The target is a YCII-related domain-containing protein from Rhodotorula.

Target sequence: MSGPAHSAPAPYGPNVWDVPLPKPADEMKVFHGVLPDFKEGSKRMECRAAHIVYAKVAFQRGWIISGGAIFADEDSTEMVGSWILLRAESLKQARSLLEQDVYTTGGAWDPSQFELRPIAIAPLAQEGDGGSFAAYLESAKK

Starting minibinder: MPRRVVQELRFEVDGLRYVARLYDDGEAVIRSADGRYELELKFFPGDTVSEKEMYNAVKAERSLRR

Here is the predicted structure of the unmutated complex.
């Protein structure tokens, strides 16, 4: 038995992030997103681990620069959405990619509430690991 | 101090058995019982996980590799 493997059914569809960037990363536009969960019935917890699986590809290929959870308030660890920095060719493409993300197709994010804006990331904020942050703090004293 | 296992979950995906271990630093390692599969995931420190989401992660990752 030697036929080519067909795409096995993924529980959340094909990985939208599993394509190369269309341009070098430093030539891509950058967008900031606030991506709220559904206020009731959000499936964030059910699809979170699968989202991480798919999103690793997005980070590896350079689509996603950074992201994380939004908490309900400063004293809570209840997650109510996500924030994200991503590369795309346009605001329309950024929205389309996010609408196909596991969190959207899995019912975590409410795409009617997406807030997306084109942005620039300050060059100082792009410096490396914890040592880079320490250097930033020292430079801010000058 | 060595990181500490805070959850250990056992589940099946498509007839294969898996064990997921979540550590207190938020790292998780999922291994198949036959030793042929390993998936590493990172959660926030202090998170808890469920069997359903571990099932979904393995199902998703293995489906994409086929």
């Amino acid at each position: 038995m030697s036929g080519p493997a067909h795409s096995a059914p993924a529980p959340y569809g094909p990985n939208v992030w599993d394509v190369p960037l269309p341009k070098p990363a430093d030539e891509m536009k950058v967008f900031h997103g606030v991506l709220p969960d559904f206020k009731e019935g959000s499936k964030r917890m059910e699809c979170r681990a699968a989202h991480i699986v798919y999103a690793k590809v997005a980070f590896q290929r350079g689509w996603i620069i950074s992201g994380g959870a939004i908490f309900a308030d400063e004293d809570s660890t209840e997650m109510v959405g996500s924030w994200i920095l991503l590369r795309a060719e346009s605001l329309k493409q950024a929205r389309s990619l996010l609408e196909q993300d596991v969190y959207t197709t899995g019912g975590a994010w409410d795409p009617s509430q997406f807030e997306l804006r084109p942005i620039a990331i300050a060059p100082l904020a792009q410096e490396g690991d914890g040592g880079s942050f320490a250097a930033y703090l020292e430079s801010a004293k000058k | 101090m060595p990181r500490r296992v805070v959850q250990e979950l056992r589940f099946e995906v498509d007839g294969l058995r898996y064990v997921a271990r979540l550590y207190d630093d938020g790292e998780a390692v999922i291994r198949s019982a036959d030793g042929r599969y390993e998936l590493e995931l990172k959660f926030f420190p202090g998170d808890t996980v469920s069997e359903k989401e571990m099932y979904n992660a393995v199902k998703a990752e293995r489906s994409l590799r086929r």

All structures here are computer models, and every effect on binding was predicted from them rather than measured.

## Variant 1: F44P

The first edit was F44P, and predicted binding suffered badly. In a binder loop, F44 had rested against target A69 and M79; with proline, the binder could not be placed reliably. Losing the aromatic surface, constraining the backbone, or both may have been responsible.

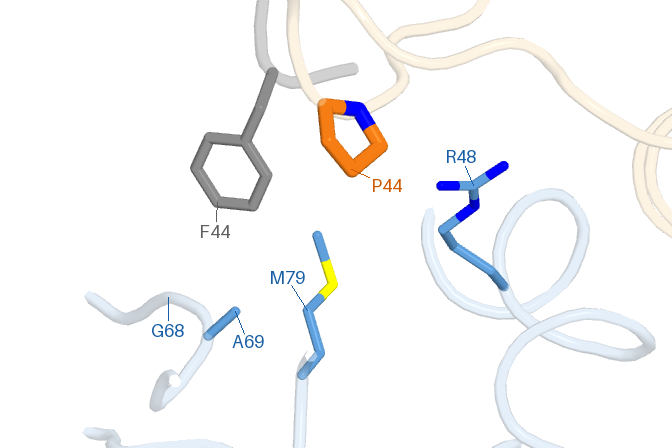
F44P overlaid on the earlier pose near target R48, G68, A69 and M79, with the old side chain gray, the new one orange and target residues blue. Dashes in these pictures mark polar contacts in a single prediction; the discussion ignores those that don't recur across predictions.

## Variant 2: E53Q

Introducing E53Q lowered predicted affinity. On the binder's helix, E53 had touched target E46 and A49 and formed a salt bridge with R48. Glutamine keeps the size but drops the charge, so the missing bridge may explain why no dependable pose emerged.

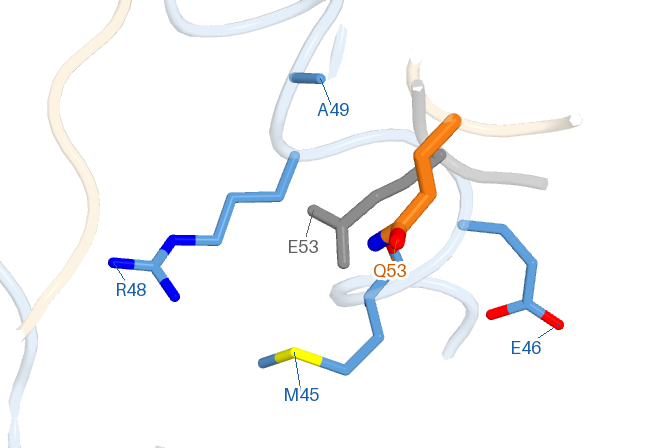
E53Q beside target M45, E46, R48 and A49.

## Variant 3: E40Y

After E40Y, the binder was expected to bind much more loosely. E40, on its fourth strand, had made a backbone hydrogen bond to target K56. Tyrosine could in principle keep such a bond, so the contacts do not explain why the pose became uncertain.

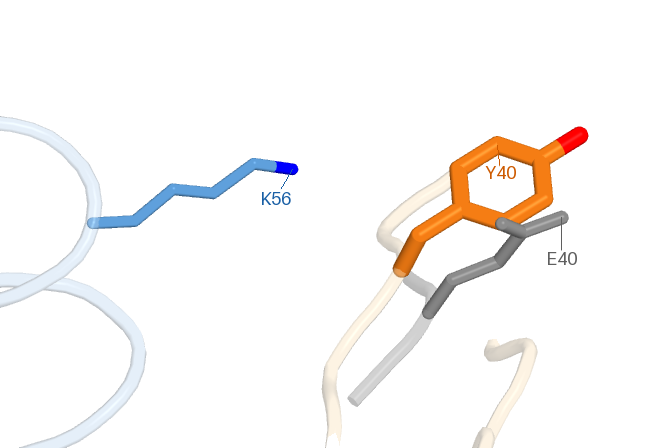
E40Y with target K56.

## Variant 4: F43E

Carrying F43E, the binder was predicted to bind about like the baseline, which remained the starting design. Loop residue F43 had covered target R48, A49 and I52, whereas glutamate found no lasting partner. The pose shifted, and binder F44 left target M79 to cover that patch, perhaps compensating. Binder L41 and K59 also lost their contacts with target I52 and P11, respectively.

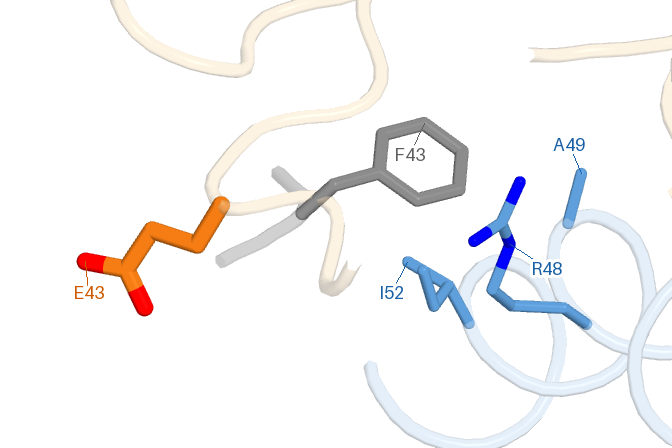
F43E near target R48, A49 and I52.

## Variant 5: F43I/K59R

The binder received F43I/K59R, and predicted binding improved, making this the baseline. The smaller I43 kept only target R48, while R59 on the helix retained target P11 and added a hydrogen bond to the backbone of P9. Binder E53 gained packing against target R48 and a hydrogen bond to the backbone of A49, although binder L41 lost target I52. Since the edits came together, this comparison credits neither alone.

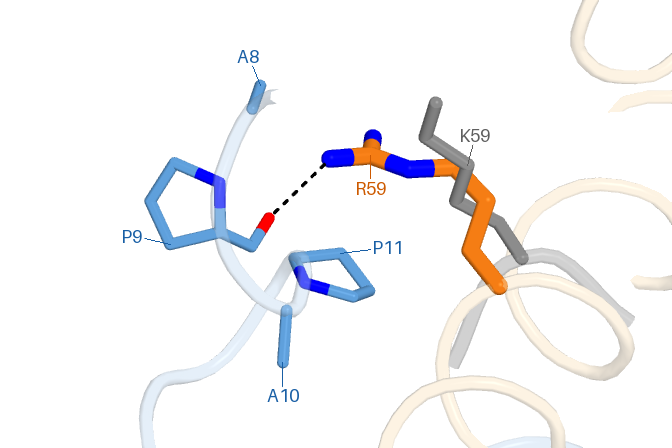
K59R alongside target A8, P9, A10 and P11.

## Variant 6: R59K

Introducing R59K sharply reduced predicted affinity. Arginine had reached target P11 and the backbone of P9, and the reversion left no trustworthy pose. That suggested arginine helped in this sequence, but lysine had supported a pose in the starting design, so the lost hydrogen bond is an incomplete explanation.

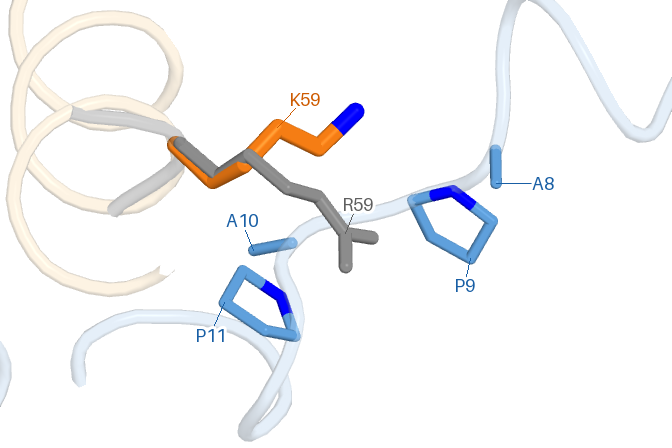
R59K overlaid on the earlier pose beside target A8, P9, A10 and P11.

## Variant 7: E53F/A57M

After E53F/A57M, modelled binding was far weaker. Binder E53 had engaged target E46, R48 and A49, and binder A57, one helical turn along, also touched A49. No reliable complex emerged, plausibly because the edits removed a salt bridge and added bulk at a close approach.

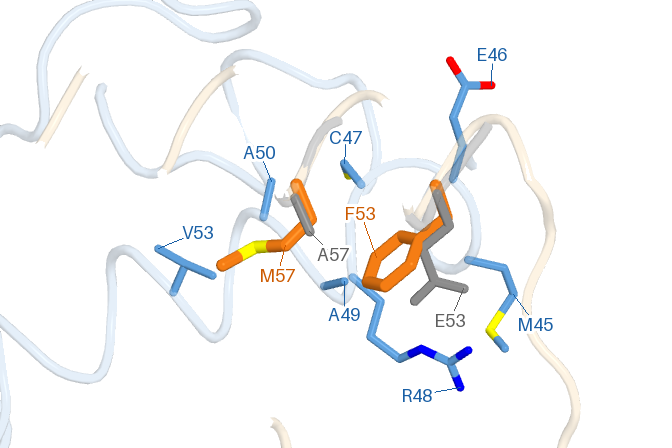
E53F/A57M overlaid on the earlier pose near target E46, R48, A49 and V53.

## Variant 8: A57M

With A57M alone, the binder was predicted to bind far worse than the baseline. Alanine's methyl group had sat against target A49, and methionine was enough to leave the pose unresolved even with binder E53 intact. There was probably too little room for a long side chain.

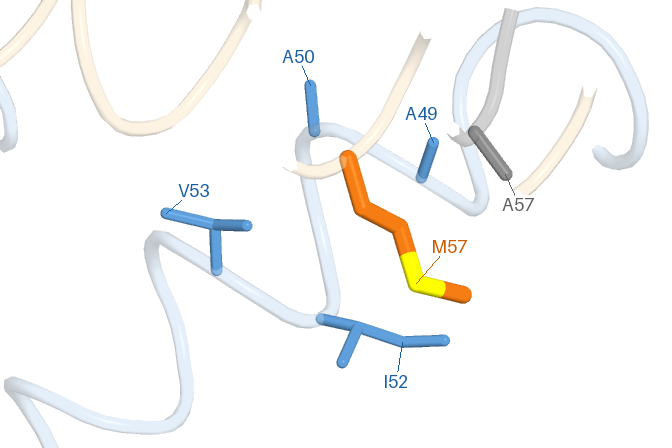
A57M with target A49, A50, I52 and V53.

## Variant 9: E61R

The next edit, E61R, severely impaired predicted binding. Helix residue E61 had leaned on target V53, and the arginine variant had no convincing placement. Both size and charge changed, and that packing contact does not reveal which mattered.

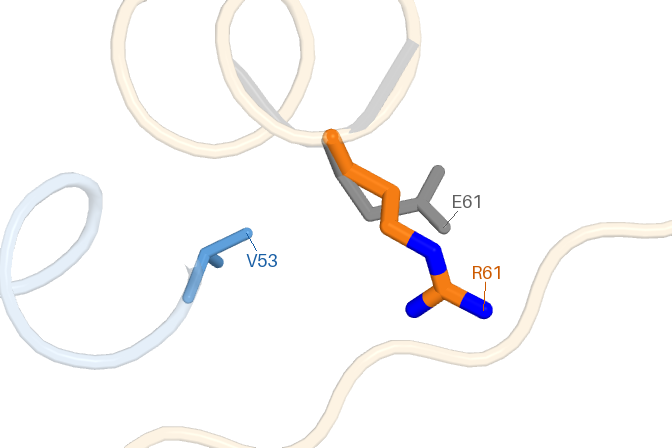
E61R overlaid on the earlier pose next to target V53.

## Variant 10: V19T/R59K

Introducing V19T/R59K left predicted affinity about the same, and neither edit was kept. Binder position 19, on the second strand, had no persistent target contact before or after. K59 touched target P11 but lacked arginine's hydrogen bond to P9. The contacts do not explain why R59K was tolerated here and so costly alone, which cautions against calling that bond essential.

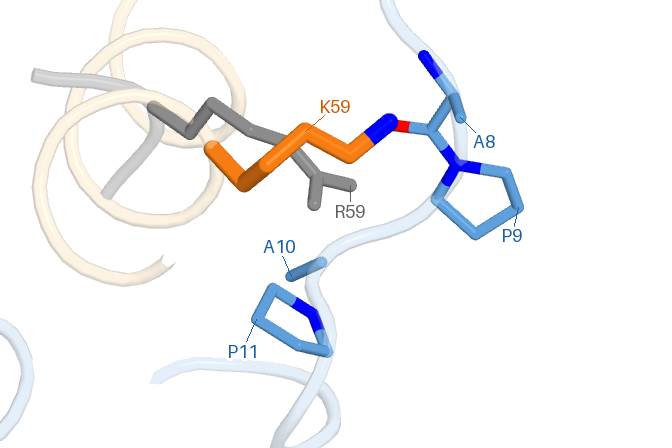
R59K near target A8, P9, A10 and P11.

## Variant 11: E53N/A57I

After E53N/A57I, the binder was expected to hold on much more weakly, and its pose was uncertain. Asparagine cannot reproduce glutamate's salt bridge to target R48, and branched isoleucine may have crowded target A49 where alanine had fitted. Both readings agree with the earlier single edits at these positions.

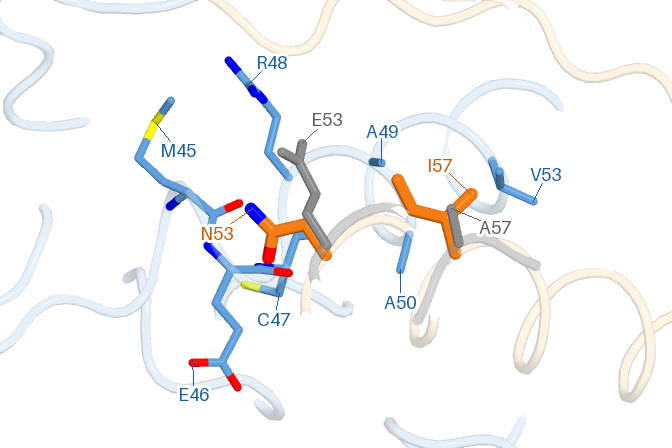
E53N/A57I overlaid on the earlier pose beside target E46, R48, A49 and V53.

## Variant 12: D47Q

Carrying D47Q, the binder was predicted to bind better than the baseline, and the edit was carried forward. In the binder's loop, D47 had formed a salt bridge with target R48. Glutamine hydrogen-bonded to that arginine instead and also reached target M79. The extra length apparently brought enough packing to outweigh the lost charge, perhaps because binder E53 still paired with R48.

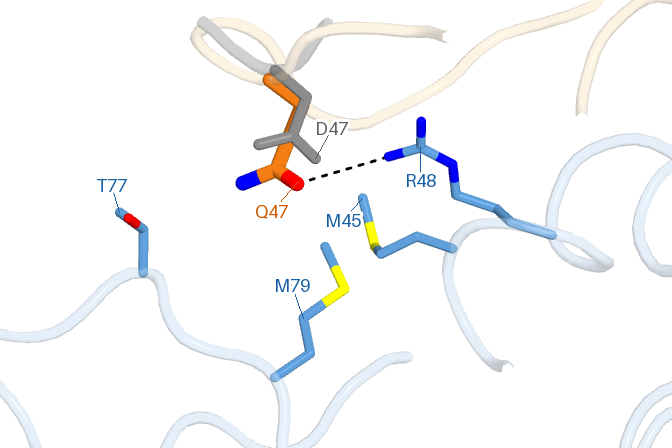
D47Q among target M45, R48, T77 and M79.

## Variant 13: L39E/I43T

The edits L39E/I43T brought a large loss in predicted binding. Binder L39, on the fourth strand, had contacted target V53, and binder I43 had lain against target R48. With both made more polar, no credible pose remained. Lost hydrophobic packing is a reasonable guess, though neither edit was tested alone.

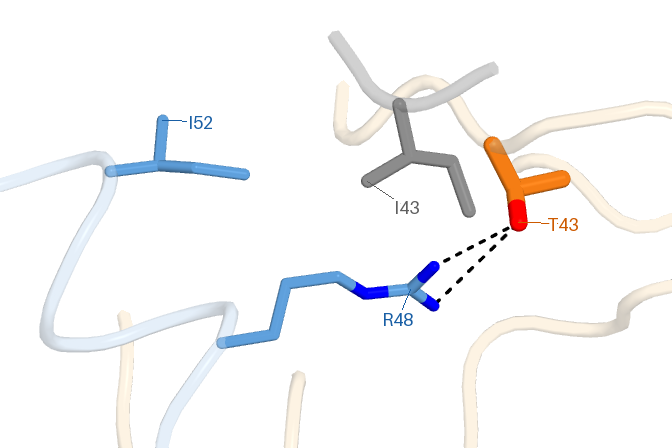
I43T with target R48 and I52.

## Variant 14: K52I

Introducing K52I raised predicted affinity and set a new baseline. On the binder's helix, lysine had both packed against target E46 and formed a salt bridge with it; isoleucine kept only the packing. Farther along, binder L64 gained target V57, while binder R59 and S63 lost target P11 and A10, respectively. Salt bridges can contribute little when water competes for the charges, so a compact nonpolar residue may have seated the helix better.

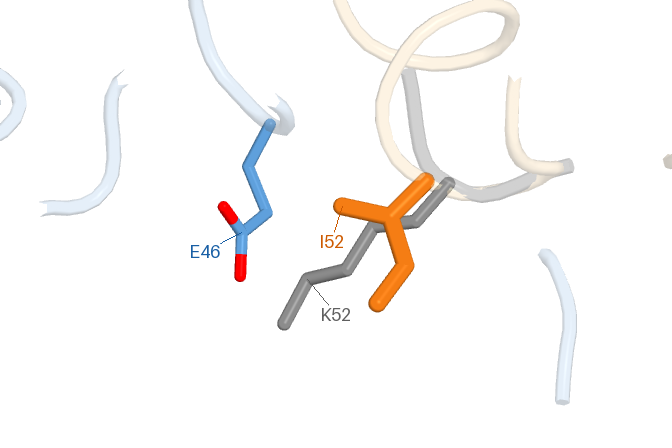
K52I next to target E46.

## Variant 15: L39K/E53F

After L39K/E53F, computed binding was much looser, with no well-defined pose. The edits put a charge where leucine had met target V53 and removed the glutamate paired with target R48. Either could have done the damage.

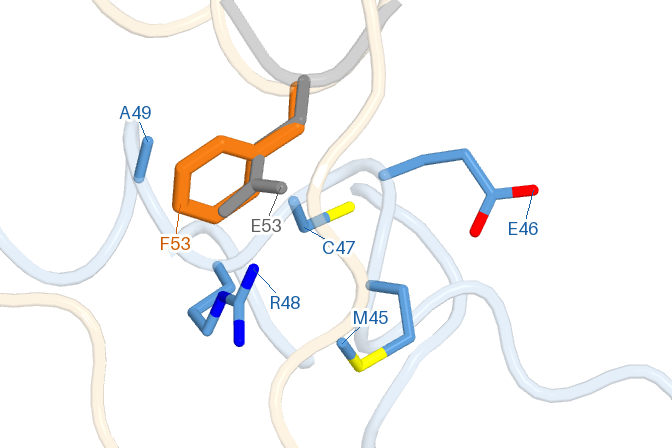
E53F overlaid on the earlier pose with target M45, E46, C47, R48 and A49.

## Variant 16: N56D/E61I

With N56D/E61I, the binder was predicted to bind far worse than the baseline and could not be positioned reliably. Binder N56 had hydrogen-bonded to the backbone of target E46, and binder E61 had touched target V53. Aspartate lacks the amide donor and might be repelled by E46, while isoleucine might fit poorly against V53. Their effects were not separated.

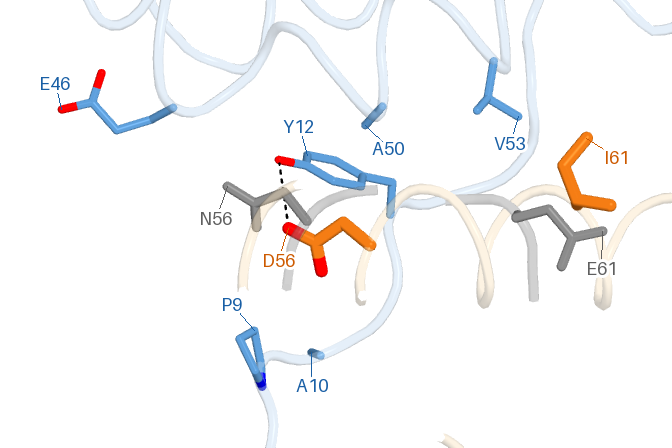
N56D/E61I near target Y12, E46, A50 and V53.

## Variant 17: T48K/R59L

The binder was changed by T48K/R59L, and predicted binding fell steeply. Its loop position 48 kept the backbone hydrogen bond to target R48. Binder R59 had by now settled against target Y12, which leucine only grazed, and binder E53 lost contact with target E46. Poorer packing or a new positive charge near the target's arginine could each have contributed.

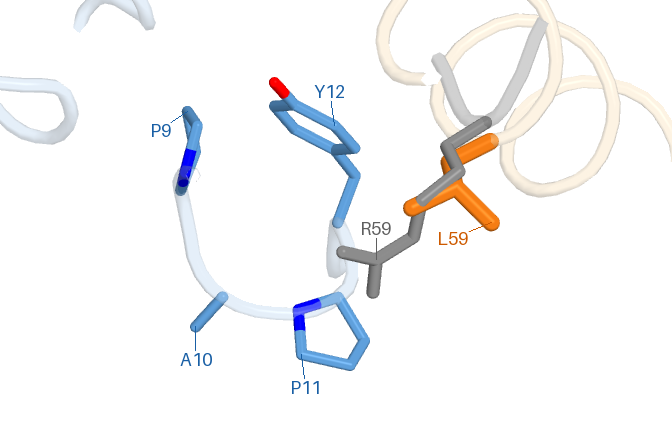
R59L beside target P9, A10, P11 and Y12.

## The resulting design

The best design was variant 14, carrying F43I/D47Q/K52I/K59R. It was predicted to bind far better than the start, with a confidently modelled interface.

Final sequence: MPRRVVQELRFEVDGLRYVARLYDDGEAVIRSADGRYELELKIFPGQTVSEIEMYNAVRAERSLRR

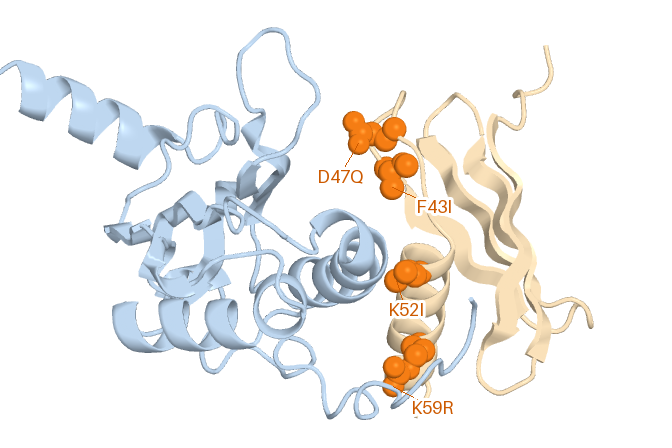
The whole final complex, with the target pale blue, the binder pale orange and side chains that differ from the start as orange spheres.

## What this target wants

The predictions favor a binder whose loop and helix meet around target E46, R48 and A49. On the helix, the clearest preferences are glutamate at 53 to pair with target R48 and a small alanine at 57 against target A49. Isoleucine is favored over lysine at binder 52, and the amide of binder N56 bonds to the target backbone. In the loop, the models favor phenylalanine at 44 against target A69 and M79, and glutamine at 47 to reach target R48, M79 and the backbone of T77.

Binder L39, A60, E61 and L64 extend the interface over target V53, Y54 and V57. Isoleucine at binder 43 and arginine at 59 are favored as a pair, though the evidence for arginine itself was mixed.

The predictions argue against proline at binder 44, tyrosine at 40, a neutral residue at 53, bulk at 57 and arginine at 61. Charges at 39, N56D/E61I and T48K/R59L also look unfavorable, but were seen only in paired edits. Salt bridges are best judged individually: predicted binding improved without those at binder 47 and 52, but fell in every variant that replaced E53.